Designing a minibinder against a VapC family ribonuclease

The target is a bacterial PIN domain ribonuclease of the VapC toxin family, and the binder is a helical protein of 77 residues.

Target sequence: MILYMDTSALVKRYFEEEMAQDTVKKCREADLMATSCVAYAEALSAIYRKAREESINSGTLSMLVDTLEAEWDGFFRIPVNDSLNSIIKTLGANYPLRGFDSIHLASALLLQSRVSEQVVFACFDEKLVSAASSEGLKIFPQH

Starting binder sequence: MKKKLFFLFKKYLKKLKKNKNVKVSPKPFEYILSEYKSSSEKIKRRKEIIRDLLKSFNDDDDDDEEINEQLKKLLEQ

The site on the target is broad. It includes a helical surface around Tyr14, Met63 and Thr67, strand residues such as Leu32 and Phe76, and charged groups such as Arg28, Asp31 and Arg114. All the structures described here, and every gain, loss or tie, are computed estimates rather than measurements. Each trial makes one replacement in the reference, meaning the best design so far, which at first is the starting binder.

Trial 1. Lys27Glu reverses a charge in the binder's second helix, where the lysine rests against target Gln21. The variant is thought to be about as able to bind as the reference, which stays. Glutamate keeps the Gln21 contact, suggesting that it depends little on charge.

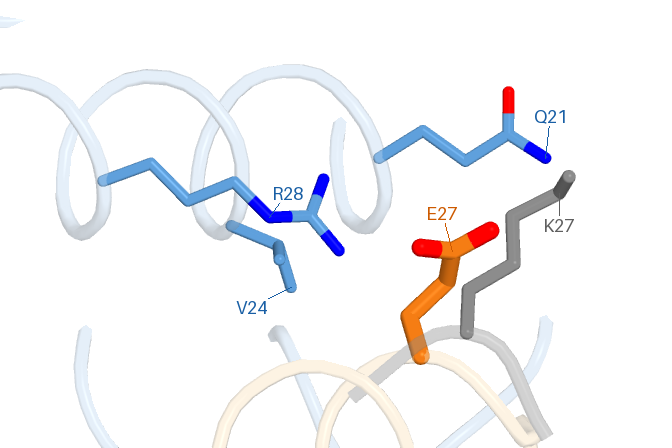
Lys27Glu near target Gln21, Val24 and Arg28, with the old side chain gray, the new one orange and target residues blue. Dashes in these pictures mark polar contacts in a single prediction; a bond that most other predictions lack is treated as absent in the text.

Trial 2. Leu8Ala shortens a first-helix residue that only grazes target Asp66. Set against the reference for predicted binding, the result is a tie, and leucine remains. Alanine brushes target Met63, while binder Tyr12 loses its packing and hydrogen bond with Asp66. Leucine apparently adds little at this edge of the interface.

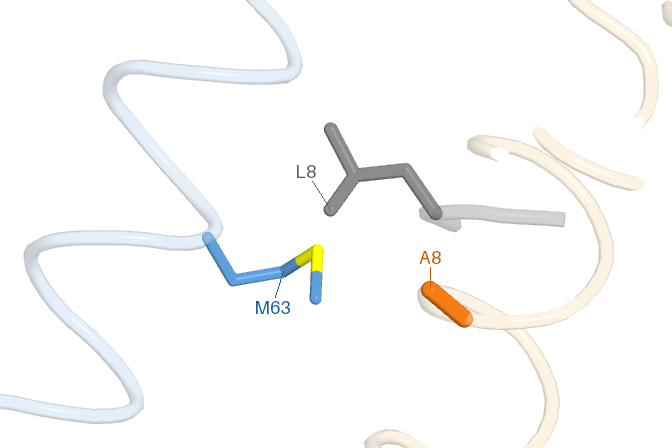
Leu8Ala near target Met63, with the old binder laid onto the new pose.

Trial 3. Ile49Arg puts a charge in the third helix, where isoleucine lies against target Ile2, Asp31 and Glu117. By the model's reckoning, the variant binds about as well as the reference, and it is not adopted. Arginine packs against target Ile2 and Leu32 and forms salt bridges with Asp31 and Glu117. The cost of stripping water from these charges may offset what their pairing gains.

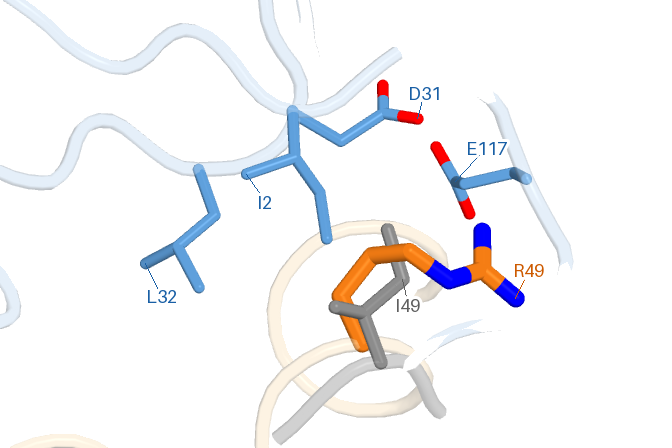
Ile49Arg among target Ile2, Asp31, Leu32 and Glu117.

Trial 4. Pro28Leu alters a second-helix residue that sits against target Arg13 and Tyr14. The predicted effect on binding is an improvement, and the variant becomes the reference. Leucine keeps those partners and also reaches target Thr67, although binder Val24 loses touch with target Thr60. The longer nonpolar side chain probably fills the space between the target helices more completely.

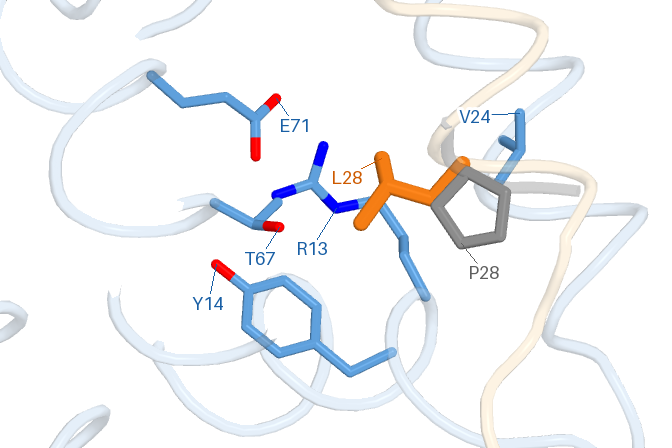
Pro28Leu with target Arg13, Tyr14, Val24, Thr67 and Glu71.

Trial 5. Ile50Phe enlarges a third-helix residue in contact with target Leu32. The variant is expected to be a worse binder than the reference, so isoleucine stays. The ring finds no partner beyond Leu32. Binder Arg46 shifts its hydrogen bond from the backbone of target Gly74 to that of Asp31, binder Ser56 loses its bond to the target Arg114 backbone, and binder Phe57 leaves target Phe76. The extra bulk may disturb how the whole helix sits.

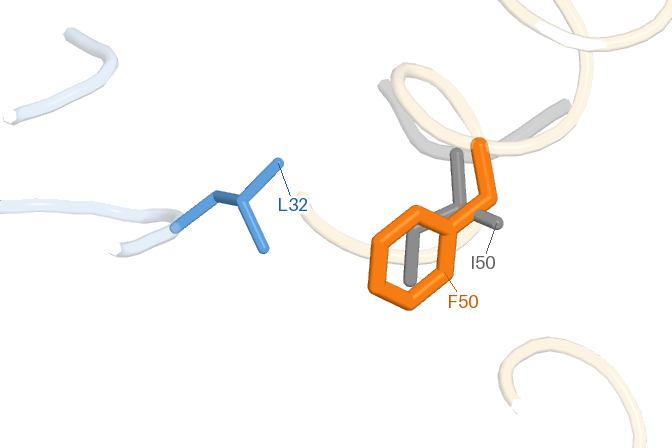
Ile50Phe beside target Leu32.

Trial 6. Leu71Lys introduces a charge in the fourth helix, where leucine packs against target Phe76. The variant is thought to be far less able to bind than the reference and is discarded. Lysine makes no lasting contact with the target, and binder Ser56 and Gln77 lose their hydrogen bonds to the backbone of target Arg114 and Asp73, respectively. Leu71 belongs to a nonpolar cluster around Phe76, and a charged group that favors water probably breaks up that packing.

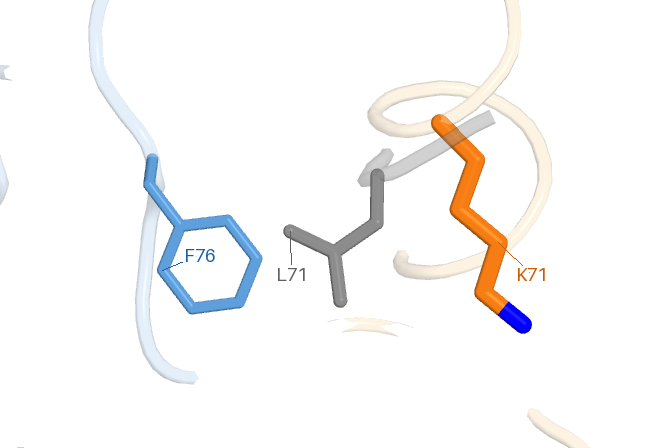
Leu71Lys near target Phe76.

Trial 7. Phe9Asn swaps a ring for a small amide in the first helix, where phenylalanine covers target Asp66, Thr67 and Ala70. In predicted binding, the advantage goes to the reference, which is kept. Asparagine only skims Thr67, and binder Leu28 and Ile32 lose contact with target Thr67 and Glu71, respectively. New contacts from binder Leu5, Phe29 and Arg46 do not appear to compensate. The ring likely both covers this surface and supports neighboring side chains.

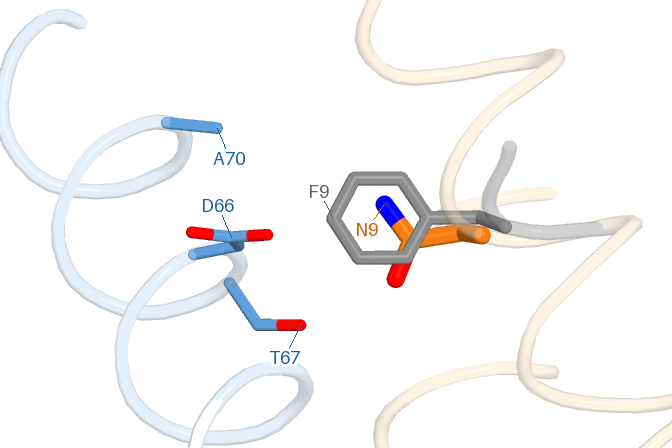
Phe9Asn facing target Asp66, Thr67 and Ala70.

Trial 8. Asp64Glu lengthens an acidic loop residue that hydrogen-bonds to target Asn81. By the model's reckoning, the variant matches the reference in binding, and aspartate is retained. Glutamate forms a salt bridge with target Arg114, binder Asp63 takes up contact with Asn81, and binder Phe57 comes away from target Phe76. The loop seems able to exchange partners with little net effect.

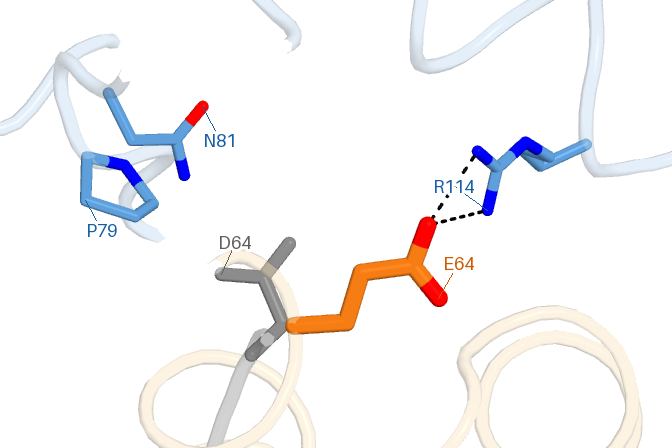
Asp64Glu with target Pro79, Asn81 and Arg114.

Trial 9. Gln70His changes a fourth-helix residue that packs against target Arg77 and hydrogen-bonds to its backbone. For binding, the prediction is a wash, and the reference stands. Histidine preserves those interactions, bonds to the backbone of target Phe75 and touches Phe76. The added contacts do not explain the even result.

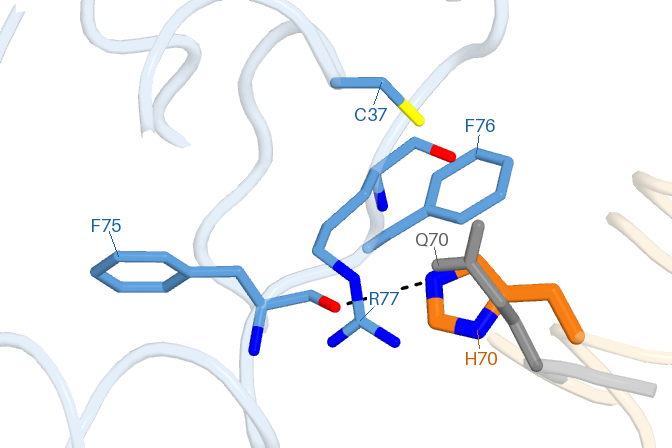
Gln70His with target Cys37, Phe75, Phe76 and Arg77.

Trial 10. Ser25Asn lies in the loop before the second helix, where serine touches target Glu16 and makes a backbone-to-backbone hydrogen bond with target Tyr14. The variant is expected to be a better binder than the reference and takes its place, carrying Leu28 along. Asparagine keeps the Tyr14 bond, packs against target Phe15 instead of Glu16, and hydrogen-bonds to the backbone of target Arg13. Its longer amide side chain probably reaches a backbone group that serine cannot, helping to anchor the loop.

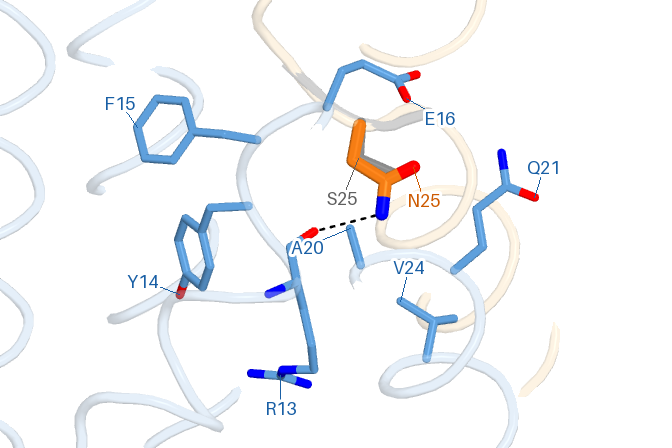
Ser25Asn with target Arg13, Tyr14, Phe15, Glu16, Ala20, Gln21 and Val24.

Trial 11. Lys27Glu returns, now alongside binder Asn25 and Leu28, with the lysine still resting on target Gln21. The variant is thought to bind about as well as the reference, so lysine stays. This time glutamate adds a salt bridge with target Arg28 to the Gln21 contact. With or without that bridge the predicted result is similar, perhaps because water competes for the charges.

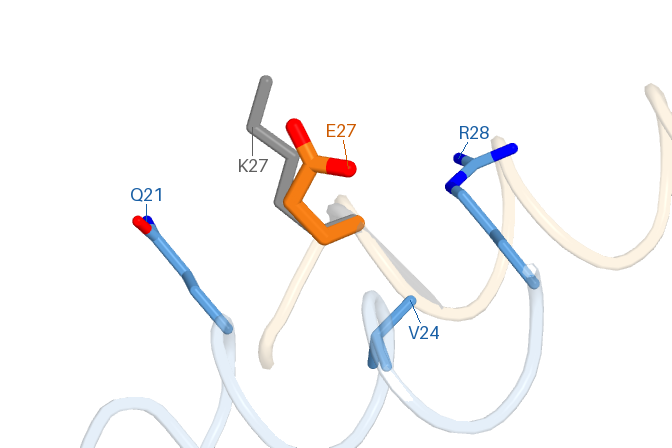
Lys27Glu with target Gln21, Val24 and Arg28.

Trial 12. Gln70Asn shortens the fourth-helix amide that lies against target Arg77 and bonds to its backbone. The comparison of computed binding gives a tie, leaving the reference unchanged. Asparagine keeps the hydrogen bond and packs against target Phe76 instead. Glutamine, histidine and asparagine all reach the Arg77 backbone, which may be why they are interchangeable here.

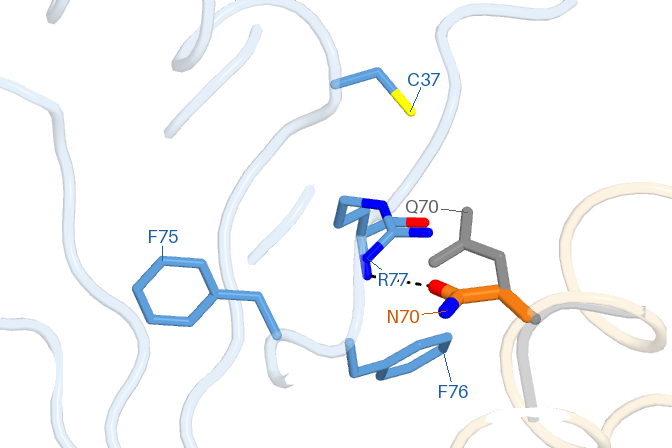
Gln70Asn with target Cys37, Phe75, Phe76 and Arg77.

Trial 13. Leu8Phe enlarges the first-helix residue that lightly touches target Asp66. By the model's reckoning, the variant is a weaker binder than the reference, and it is dropped. The ring packs against Asp66, while binder Tyr12 loses its hold on that residue and binder Phe29 replaces Leu28 at target Thr67. The Tyr12 loss alone is an unlikely cause, since alanine at position 8 brings it too, without a predicted penalty. Crowding that shifts Leu28 is more plausible.

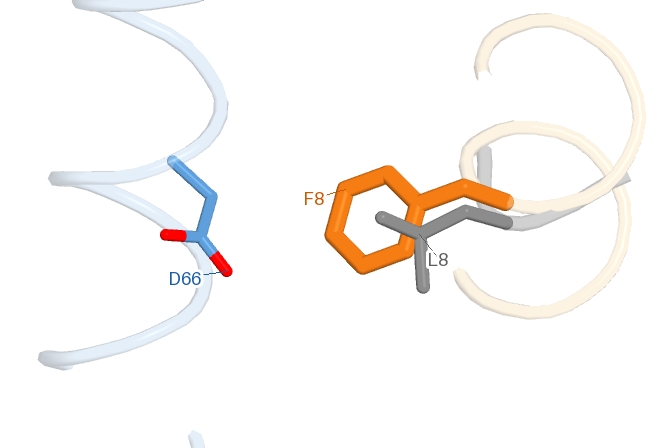
Leu8Phe beside target Asp66.

Trial 14. Asp60Ser removes a loop charge that packs against target Arg114 and forms a salt bridge with it. The predicted effect on binding is negligible, and the reference is kept. Serine makes only glancing contact with Arg114. The bridge appears dispensable, possibly because binder Ser56 and Phe57 also engage this arginine.

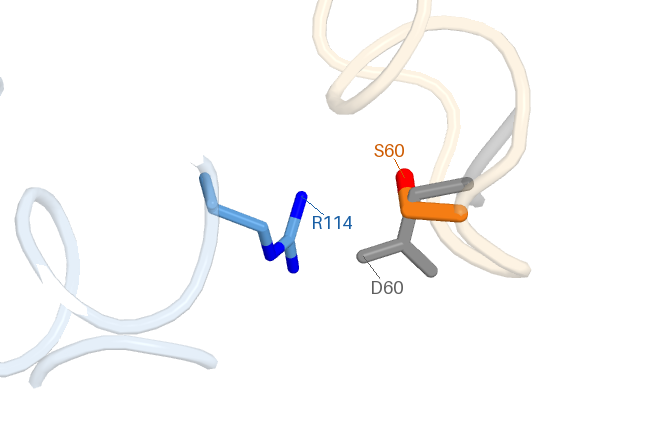
Asp60Ser near target Arg114.

Trial 15. Asp52Glu extends a third-helix residue that has no consistent contact with the target. The variant is expected to be about as good a binder as the reference and is not carried forward. Glutamate reaches target Val115 and Ser116, hydrogen-bonding to the serine's side chain and backbone, and binder Asp62 gains a salt bridge with target Arg114. These polar contacts may simply replace equally good ones with water.

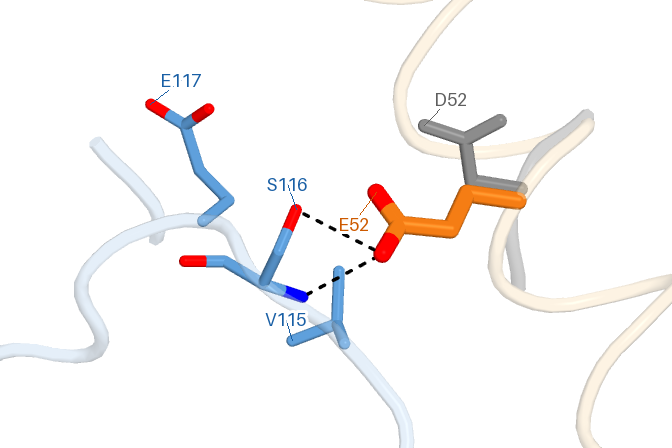
Asp52Glu with target Val115, Ser116 and Glu117.

Trial 16. Ser34Glu adds a charge in the second helix, where serine hydrogen-bonds to target Arg28. The variant is thought to be about as able to bind as the reference, so serine remains. The hydrogen bond becomes a salt bridge. As with glutamate at position 27, pairing a charge with Arg28 seems to bring no net benefit.

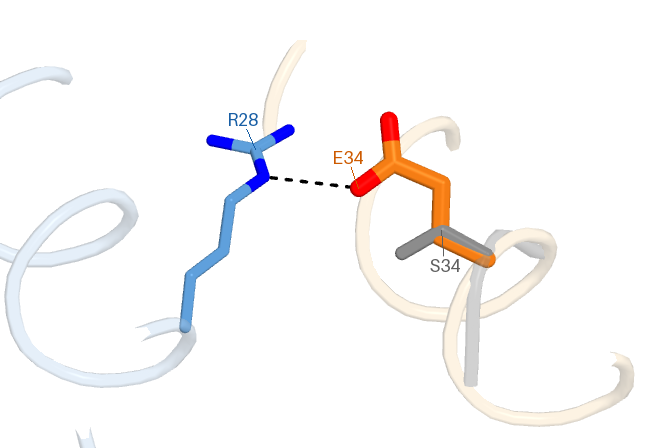
Ser34Glu beside target Arg28.

Trial 17. Glu35Tyr places a ring at a second-helix position with no stable target contact. In predicted binding, the reference has the advantage and stays. Tyrosine packs against target Cys27 and Met33, and binder Lys42 gains a bond to the target Ala30 backbone. However, binder Arg46 loses its bond to the target Gly74 backbone, and binder Ile50 leaves target Leu32. The ring may make room for itself at the third helix's expense.

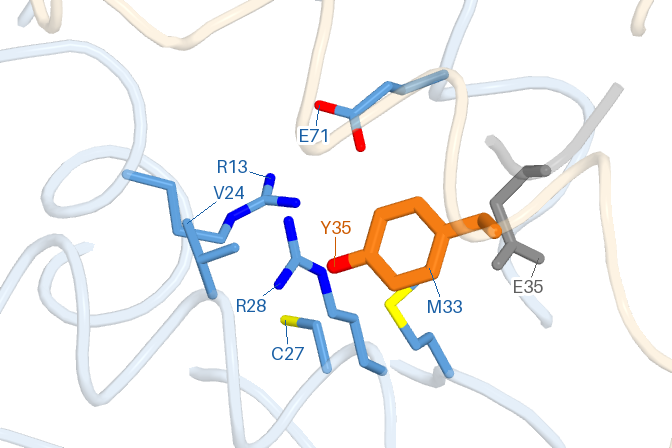
Glu35Tyr with target Arg13, Val24, Cys27, Arg28, Met33 and Glu71.

Trial 18. Ser56Asn changes a third-helix residue that touches target Arg114 and hydrogen-bonds to its backbone. By the model's reckoning, the variant is on a par with the reference in binding, and serine is retained. Asparagine makes the same contacts, while binder Asp60 loses its salt bridge with Arg114, again suggesting that this bridge matters little.

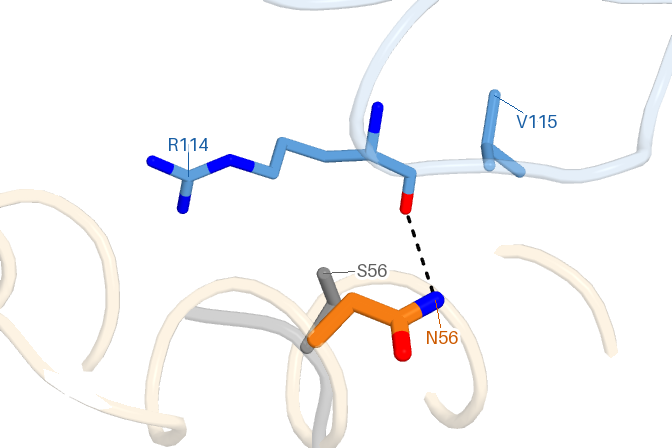
Ser56Asn with target Arg114 and Val115.

The best design overall is the trial 10 variant, which carries Pro28Leu and Ser25Asn. It is predicted to bind far better than the starting design, and its interface is modelled with confidence.

Final binder sequence: MKKKLFFLFKKYLKKLKKNKNVKVNPKLFEYILSEYKSSSEKIKRRKEIIRDLLKSFNDDDDDDEEINEQLKKLLEQ

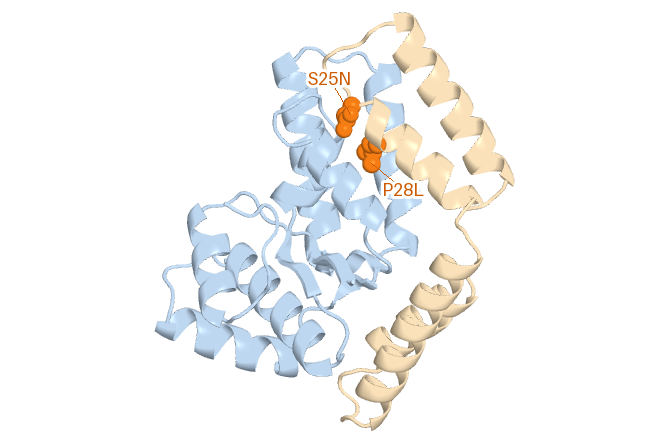
The whole final complex, with the target pale blue, the binder pale orange and the side chains that differ from the start shown as orange spheres.

For this target, the predictions favor well-fitted nonpolar packing: leucine at binder position 71 against target Phe76, phenylalanine at 9 over target Thr67 and Ala70, and leucine at 28 spanning target Arg13, Tyr14 and Thr67. Binder Leu53, Phe57, Ile67 and Leu74 also surround Phe76, though their roles are untested. Asparagine is favored at binder position 25, where it bonds to the target backbone, while positions 56 and 70 accept alternative polar side chains that preserve their bonds to the backbone.

The predictions give little reward for extra salt bridges to target Arg28, Asp31, Arg114 or Glu117. They disfavor lysine at binder position 71, a small polar residue at 9, and aromatic rings at 8, 35 and 50, where the added bulk appears to unsettle existing contacts.